# Designing a minibinder against DivK

The target is the polar-differentiation response regulator DivK.

Target sequence: MIENKLVIAVVDDDSRLLESMEDLLESTGYMARCFSSPVSLLTRGLGGIDLVITDIGMPDINGFELREIVQEVRPDIPVFLITGRHEIADQERAQGITGFFRKPFDGQALLAAIGEALHKRRMEGGHEN

Starting binder: SRARMKFSIQEKIAAYLIKMNRIRLKIREAQGSNKMVKKYKKELKEAHDAYMFYVNLLEALFP

Predicted starting complex, target first:
Amino acid sequence: MIENKLVIAVVDDDSRLLESMEDLLESTGYMARCFSSPVSLLTRGLGGIDLVITDIGMPDINGFELREIVQEVRPDIPVFLITGRHEIADQERAQGITGFFRKPFDGQALLAAIGEALHKRRMEGGHEN
Amino acid sequence: SRARMKFSIQEKIAAYLIKMNRIRLKIREAQGSNKMVKKYKKELKEAHDAYMFYVNLLEALFP
């Protein structure tokens, strides 16, 4: 069975970042779905999404809270956190999280991490027959 | 309209997901009070039931 492109949701209230991320991801062969807020992602629903990248410092629902919600509903998909903030509390809370990146981030490092996470997901859960 | 109905159901689903997560936080913060934990676990069950209702409704009406 031939799979469609893997779908990566990107959540950030900065539209220029969303455009840059969409360009990067789609040039690599992913399908990007961009959301300006966690509420818009949750309203769209998590069906058909293979990985989430979310900014931490969003109003009302921050990226850590969004990660918790995604992990409850879709524990099979990885959630990456990105931040422009240098708060020590965020760094400590992110300790042990493999998908944690600071802005500005290395696009090639991000893509490598996405590829590894999606490969691990396929090997652990797989899409069963 | 059908589109407005679908969106309204999707908004309910999102709202209950957020509500459940915040009740889970209250449970974690209340671990020193058995009565509060029991109260919040009941609220969590009710929110989860509502969430499942709207998820099933969305699937039934918009497969």

All structures and changes in binding here are computed, not measured.

## Mutant 1: glutamine 10 to tyrosine, glutamate 11 to aspartate, alanine 14 to glutamate

These replacements in the binder's first helix reduce predicted binding. Neither design docks reliably, so contacts cannot explain why. The starting binder remains the template, the best design so far.

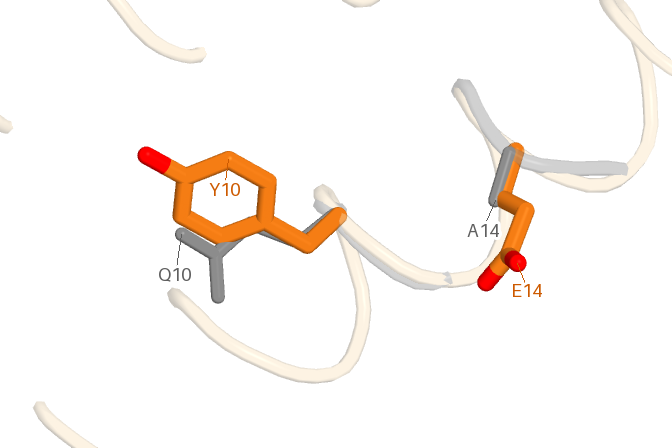
Alanine 14 to glutamate and glutamine 10 to tyrosine, with old side chains gray and new ones orange; target residues, blue elsewhere, are too distant to appear. Here and below, any dashes link polar atoms that lie close in one sampled model; the text goes by what most predictions agree on, which may be fewer bonds.

## Mutant 2: glutamate 11 to leucine, arginine 24 to lysine, arginine 28 to tyrosine

Predicted binding is weaker. The first helix loses two charged side chains, but there is still no dependable complex to interpret. The template stays.

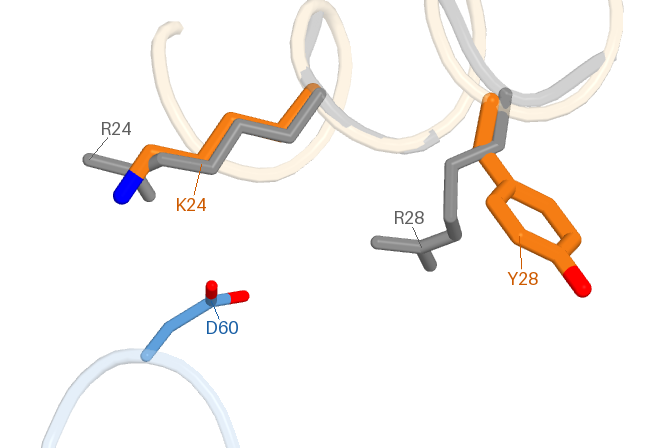
Arginine 24 to lysine and arginine 28 to tyrosine, with target Asp60.

## Mutant 3: alanine 3 to lysine, leucine 25 to lysine, asparagine 34 to glutamate

Predicted binding is greatly improved, and this mutant becomes the template. The first helix now settles against DivK, although none of the new residues contacts it consistently. Binder Lys25 lies near target Glu65 and Glu68, an acidic neighborhood that may suit lysine better than leucine, but its effect is not isolated.

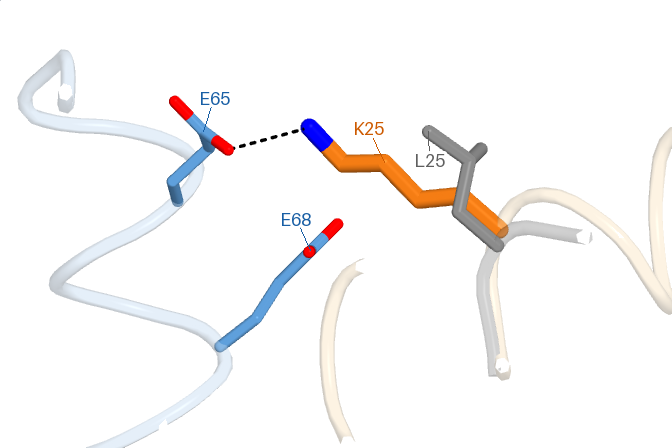
Leucine 25 to lysine, with target Glu65 and Glu68.

## Mutant 4: leucine 17 to alanine, arginine 22 to valine, lysine 25 to arginine

The combination is predicted to be severely damaging. In the template, Leu17 rests against target Ile69 and Val73, while Arg22 forms salt bridges with target Asp60 and Glu65 and hydrogen-bonds to the Asp60 backbone. Alanine offers less hydrophobic surface and valine no polar group, which may explain why docking becomes uncertain.

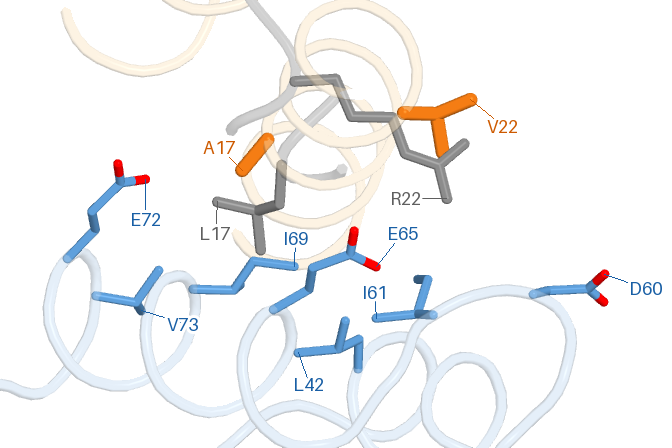
Leucine 17 to alanine and arginine 22 to valine, with target Asp60, Ile69 and Val73.

## Mutant 5: isoleucine 18 to leucine, arginine 22 to lysine, arginine 28 to tryptophan

Predicted binding is much weaker, with no reliable placement. The template's Ile18 fits against target Leu42 and Ile61, and its Arg28 pairs with target Glu68. Tryptophan cannot make that salt bridge, and even the two conservative replacements may disturb the fit.

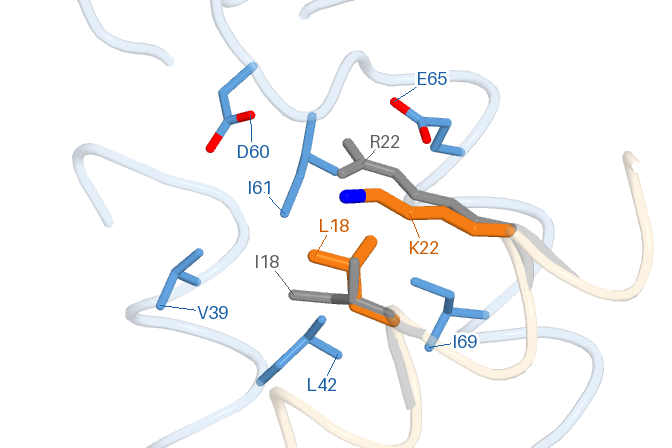
Isoleucine 18 to leucine and arginine 22 to lysine, with target Leu42, Asp60 and Ile61.

## Mutant 6: leucine 17 to methionine, arginine 22 to glutamate, lysine 25 to arginine

Predicted binding is sharply reduced, and the binder's position becomes uncertain. Glutamate puts a negative charge where binder Arg22 pairs with target Asp60 and Glu65, so repulsion plausibly contributes.

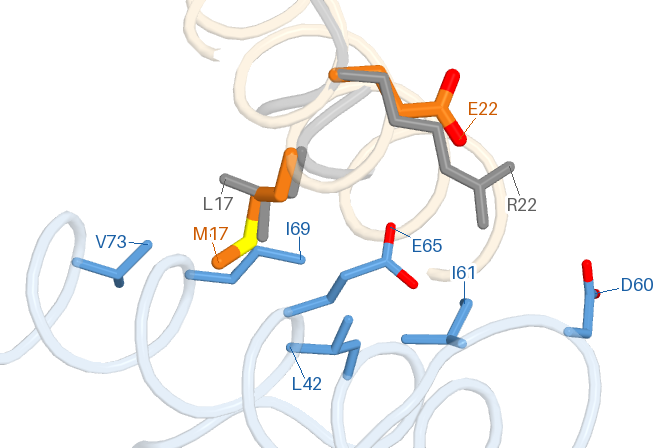
Arginine 22 to glutamate and leucine 17 to methionine, with target Asp60, Glu65 and Ile69.

## Mutant 7: asparagine 21 to leucine, arginine 22 to tyrosine, arginine 24 to threonine, lysine 25 to arginine

This set is predicted to be highly damaging, and no trustworthy complex emerges. It removes both binder Arg22 and Arg24, the partner of target Glu72. Losing salt bridges at two sites is a likely cause.

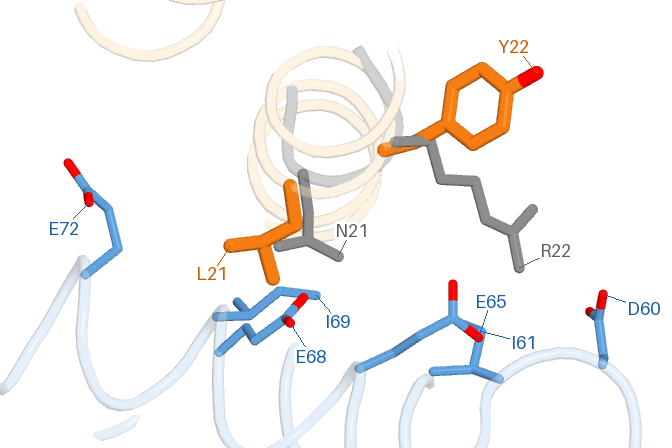
Arginine 22 to tyrosine and asparagine 21 to leucine, with target Asp60, Glu65 and Glu68.

## Mutant 8: glutamate 11 to glutamine, asparagine 21 to tyrosine, lysine 25 to asparagine

Weaker binding is predicted. Binder Asn21 hydrogen-bonds to target Glu68 and touches Ile69, whereas Tyr21 lies across target Glu65, Glu68 and Ile69. Binder Ala14 gains contact with target Thr43, but Leu17 parts from target Ile69, perhaps displaced by the bulky ring. Binder Gln11 and Asn25 only graze the surface.

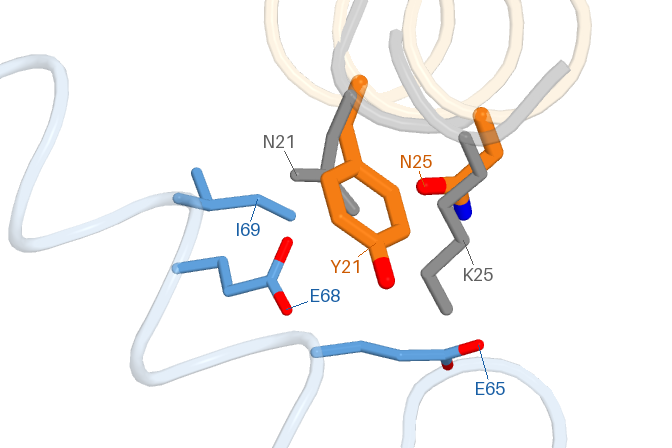
Asparagine 21 to tyrosine and lysine 25 to asparagine, with target Glu65, Glu68 and Ile69.

## Mutant 9: phenylalanine 7 to isoleucine, arginine 24 to leucine, arginine 28 to valine

Predicted binding is greatly reduced, and docking is unreliable. The binder gives up the ring that rests on target Thr43 and the arginines paired with target Glu72 and Glu68. Hydrophobic side chains are probably poor substitutes opposite these acids.

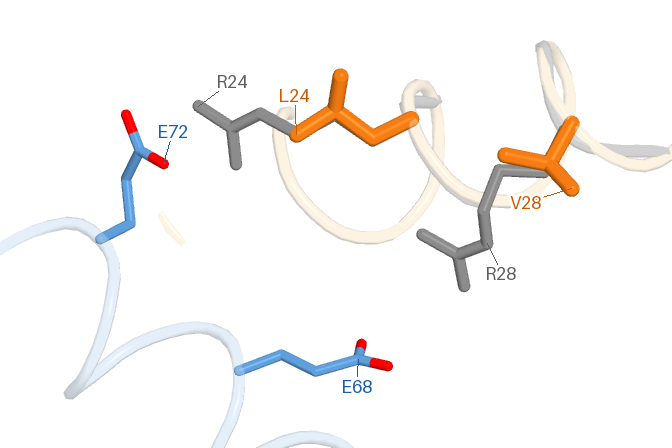
Arginine 24 to leucine and arginine 28 to valine, with target Glu68 and Glu72.

## Mutant 10: serine 8 to asparagine, asparagine 21 to valine, aspartate 49 to glutamate

These replacements are predicted to be advantageous, and all enter the template. Binder Val21 trades asparagine's hydrogen bond for packing against target Glu65, Glu68 and Ile69. Its compact hydrophobic shape may suit the isoleucine and the glutamates' carbon stems, though binder Asn8 and Glu49, without lasting contacts, could help indirectly. The gain comes despite binder Arg22 losing its salt bridge to target Asp60, and binder Arg24 its packing against target Glu72.

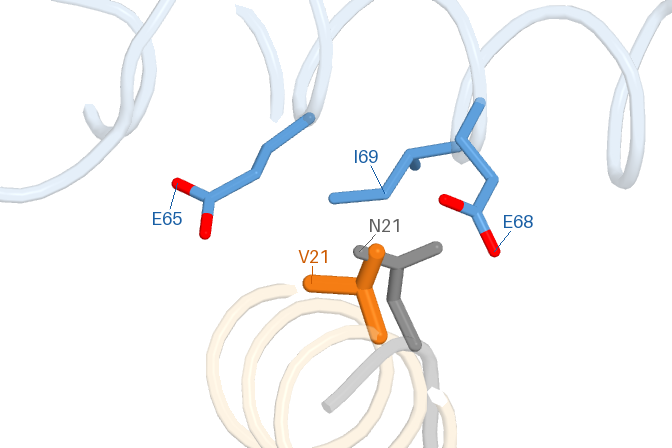
Asparagine 21 to valine, with target Glu65, Glu68 and Ile69.

## Mutant 11: phenylalanine 7 to histidine, valine 21 to alanine, lysine 25 to valine, asparagine 56 to arginine

Against the new template, predicted binding is far weaker. Binder Ala21 reaches only target Ile69, and His7 merely brushes target Thr43, suggesting that both are too small. Binder Val25 and Arg56 add no stable contact.

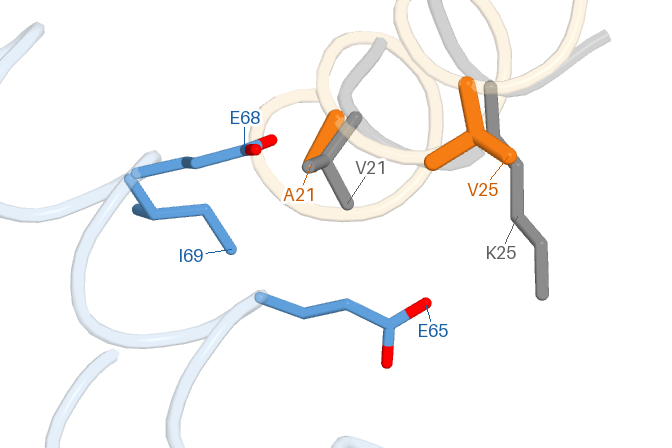
Valine 21 to alanine and lysine 25 to valine, with target Glu65, Glu68 and Ile69.

## Mutant 12: leucine 17 to valine, arginine 24 to leucine, lysine 25 to histidine

Predicted binding is heavily reduced, and the binder shifts. Its Val17 meets target Leu42 instead of Ile69 and Val73, while its Leu24 exchanges the salt bridge to target Glu72 for packing against Glu68 and Ile69. Binder Phe7, Ala14 and Ile18 lose contacts, and new ones from Met20, His48 and Tyr51 apparently cannot compensate.

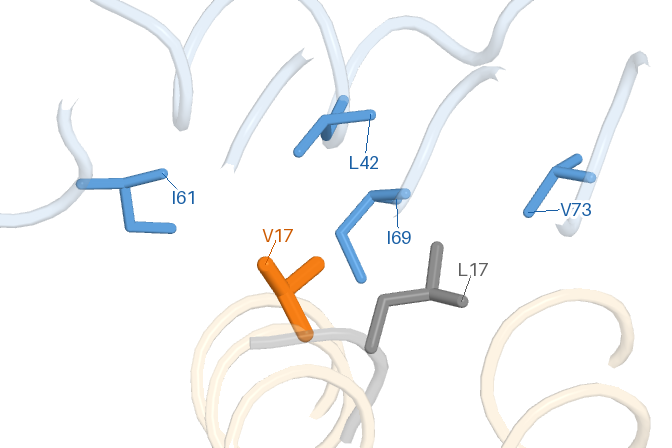
Leucine 17 to valine, with target Leu42, Ile69 and Val73.

## Mutant 13: glutamate 11 to aspartate, leucine 17 to phenylalanine, arginine 22 to isoleucine

Together these are predicted to be very damaging, leaving no clear binding position. The side chain of binder Ile22 cannot hydrogen-bond to target Asp60, and phenylalanine may crowd target Ile69 and Val73.

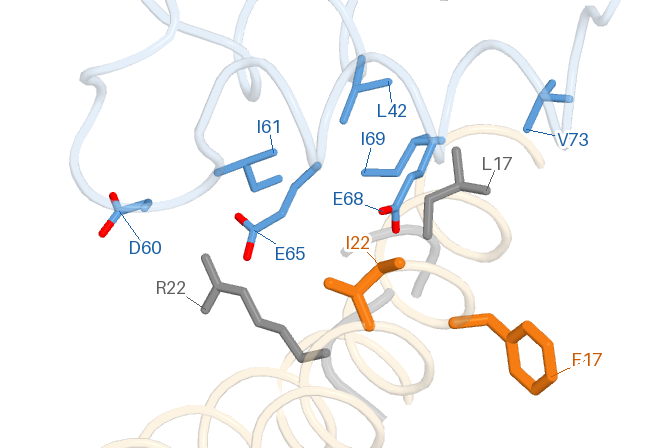
Arginine 22 to isoleucine and leucine 17 to phenylalanine, with target Asp60, Ile69 and Val73.

## Mutant 14: glutamate 11 to aspartate, methionine 20 to glutamate, lysine 25 to arginine

Much weaker binding is predicted. Binder Arg25 pairs with target Glu65 and hydrogen-bonds to the Asp60 backbone, and binder Arg22 and Arg28 also gain salt bridges. However, binder Glu20 approaches the like-charged target Glu72, binder positions 7, 10 and 11 leave target Thr43, and Val21 leaves target Glu68. Repulsion and lost packing seem to outweigh the new pairs.

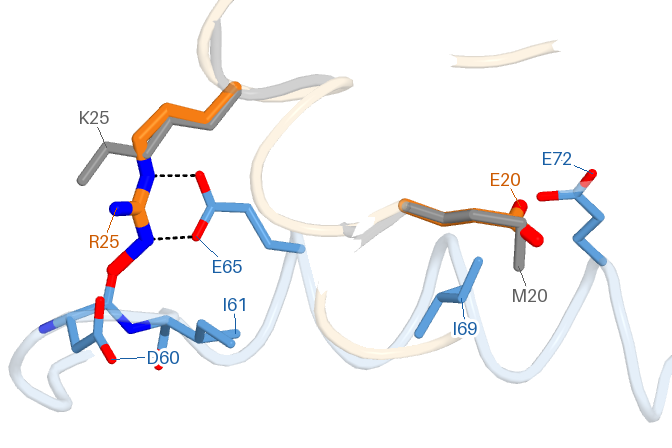
Lysine 25 to arginine and methionine 20 to glutamate, with target Asp60, Glu65 and Glu72.

## Mutant 15: arginine 22 to histidine, arginine 24 to lysine, methionine 52 to glutamate, tyrosine 54 to leucine

Predicted binding is stronger, making this the template. Binder His22 keeps the hydrogen bond to the backbone of target Asp60, and Lys24 keeps the salt bridge to target Glu72. Glu52 and Leu54, on the binder's second helix, have no persistent target partners. The contacts do not explain the gain.

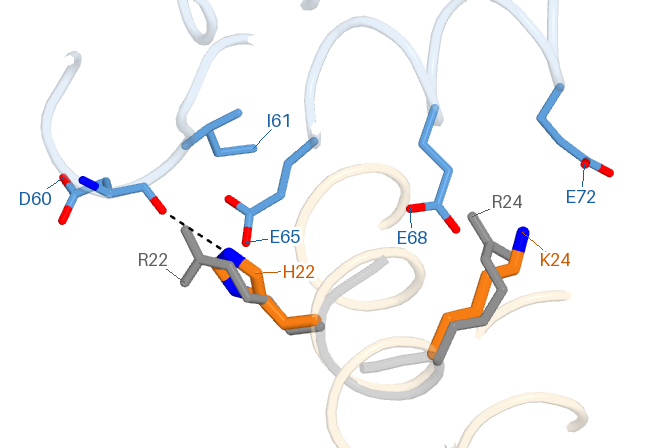
Arginine 22 to histidine and arginine 24 to lysine, with target Asp60 and Glu72.

## Mutant 16: glutamine 10 to histidine, alanine 14 to glutamate, leucine 17 to tryptophan

This trio is predicted to be severely damaging, and docking becomes doubtful. The template's Gln10 touches target Thr43, and its Ala14 nestles against target Leu42 and Thr43. Glutamate at 14 and tryptophan at 17 may both need more room than the surface offers.

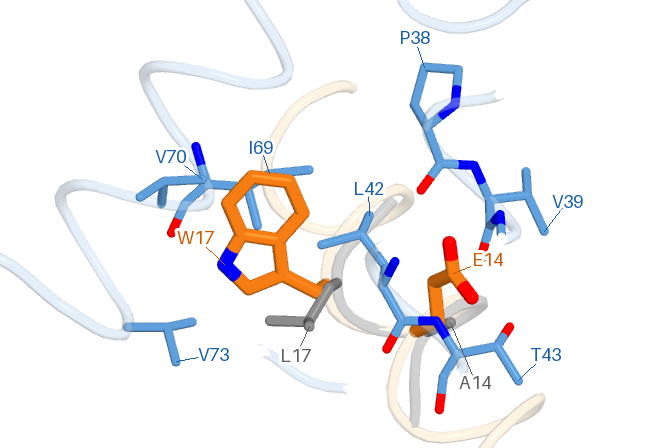
Alanine 14 to glutamate and leucine 17 to tryptophan, with target Leu42, Thr43 and Val73.

## Mutant 17: phenylalanine 7 to tyrosine, glutamate 11 to phenylalanine, lysine 24 to isoleucine, arginine 28 to glycine

Predicted binding is greatly reduced, without a dependable complex. Two contacts with target Thr43 are altered, and the positive partners of target Glu72 and Glu68 disappear. That lost charge probably matters, and glycine may also loosen the helix.

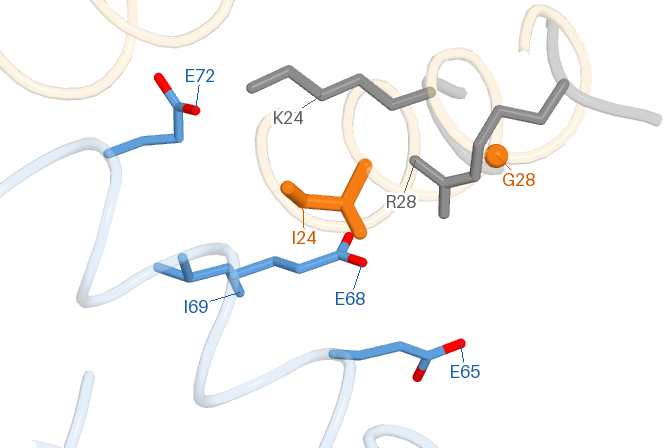
Lysine 24 to isoleucine and arginine 28 to glycine, with target Glu68 and Glu72.

## Mutant 18: phenylalanine 7 to glutamate, isoleucine 13 to asparagine, histidine 22 to arginine

The prediction is far weaker binding. Binder Arg22 trades the backbone hydrogen bond for a salt bridge with target Asp60, and binder Met20, Lys24 and His48 gain contacts, while Asn13 has none. Yet binder positions 7, 10 and 11 release target Thr43, and Ala14 releases target Leu42, suggesting that the start of the helix is an important anchor.

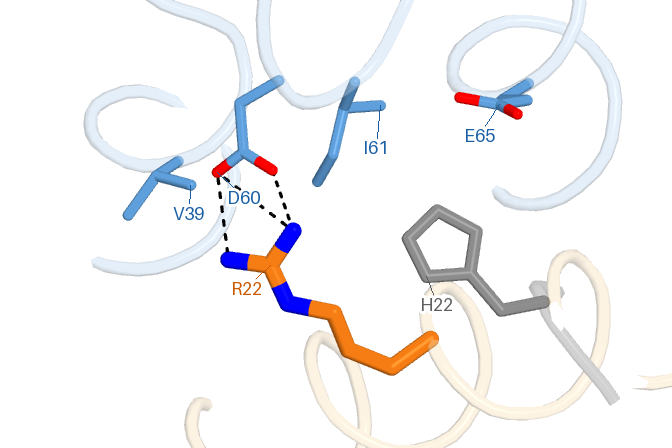
Histidine 22 to arginine, with target Asp60 and Glu65.

## Mutant 19: asparagine 8 to leucine, valine 21 to histidine, histidine 22 to arginine, serine 33 to asparagine

Predicted binding is reduced. Binder His21 keeps valine's partners, Arg22 adds salt bridges to target Asp60 and Glu65, and binder Leu8 and Asn33 make no lasting contact. Binder Glu11 loses its packing against target Thr43, but the contacts give no clear explanation.

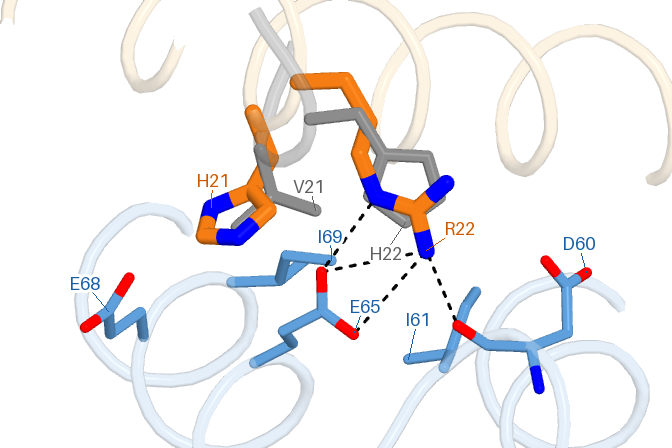
Valine 21 to histidine and histidine 22 to arginine, with target Asp60, Glu65 and Ile69.

## What DivK wants from a binder

Mutant 15 is the best overall, with far stronger predicted binding than the start and a confidently modelled interface. It combines the replacements of mutants 3, 10 and 15.

Final binder: SRKRMKFNIQEKIAAYLIKMVHIKKKIREAQGSEKMVKKYKKELKEAHEAYEFLVNLLEALFP

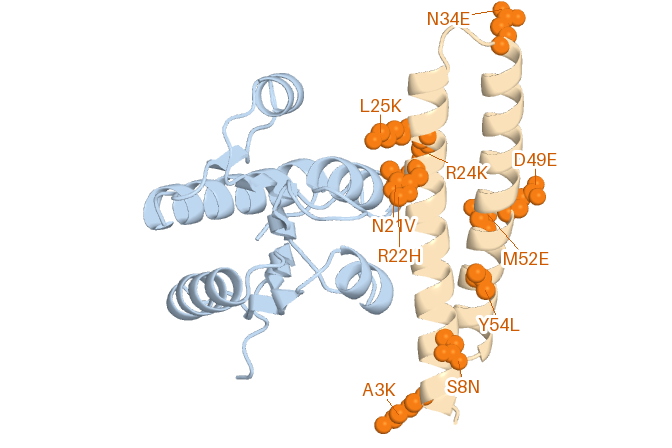
The final complex, with DivK pale blue, the binder pale orange and side chains that differ from the start as orange spheres.

The predictions favor one helical face that runs from packing to charge pairing. Binder Phe7, Gln10 and Glu11 gather around target Thr43, and a small Ala14 sits against target Leu42 and Thr43. Medium-sized aliphatic side chains carry the middle: Leu17 on target Ile69 and Val73, Ile18 on target Leu42 and Ile61, and Val21 among target Glu65, Glu68 and Ile69.

Farther along the binder, they favor a hydrogen-bond donor such as His22 for the backbone of target Asp60, positive side chains at 24 and 28 for target Glu72 and Glu68, and lysine nearby at 25.

They disfavor acids at binder positions 7, 14, 20 and 22, smaller or aromatic residues at 17 and 21, and extra salt bridges gained at the expense of packing near target Thr43. Because every mutant combines several replacements, each preference remains an inference.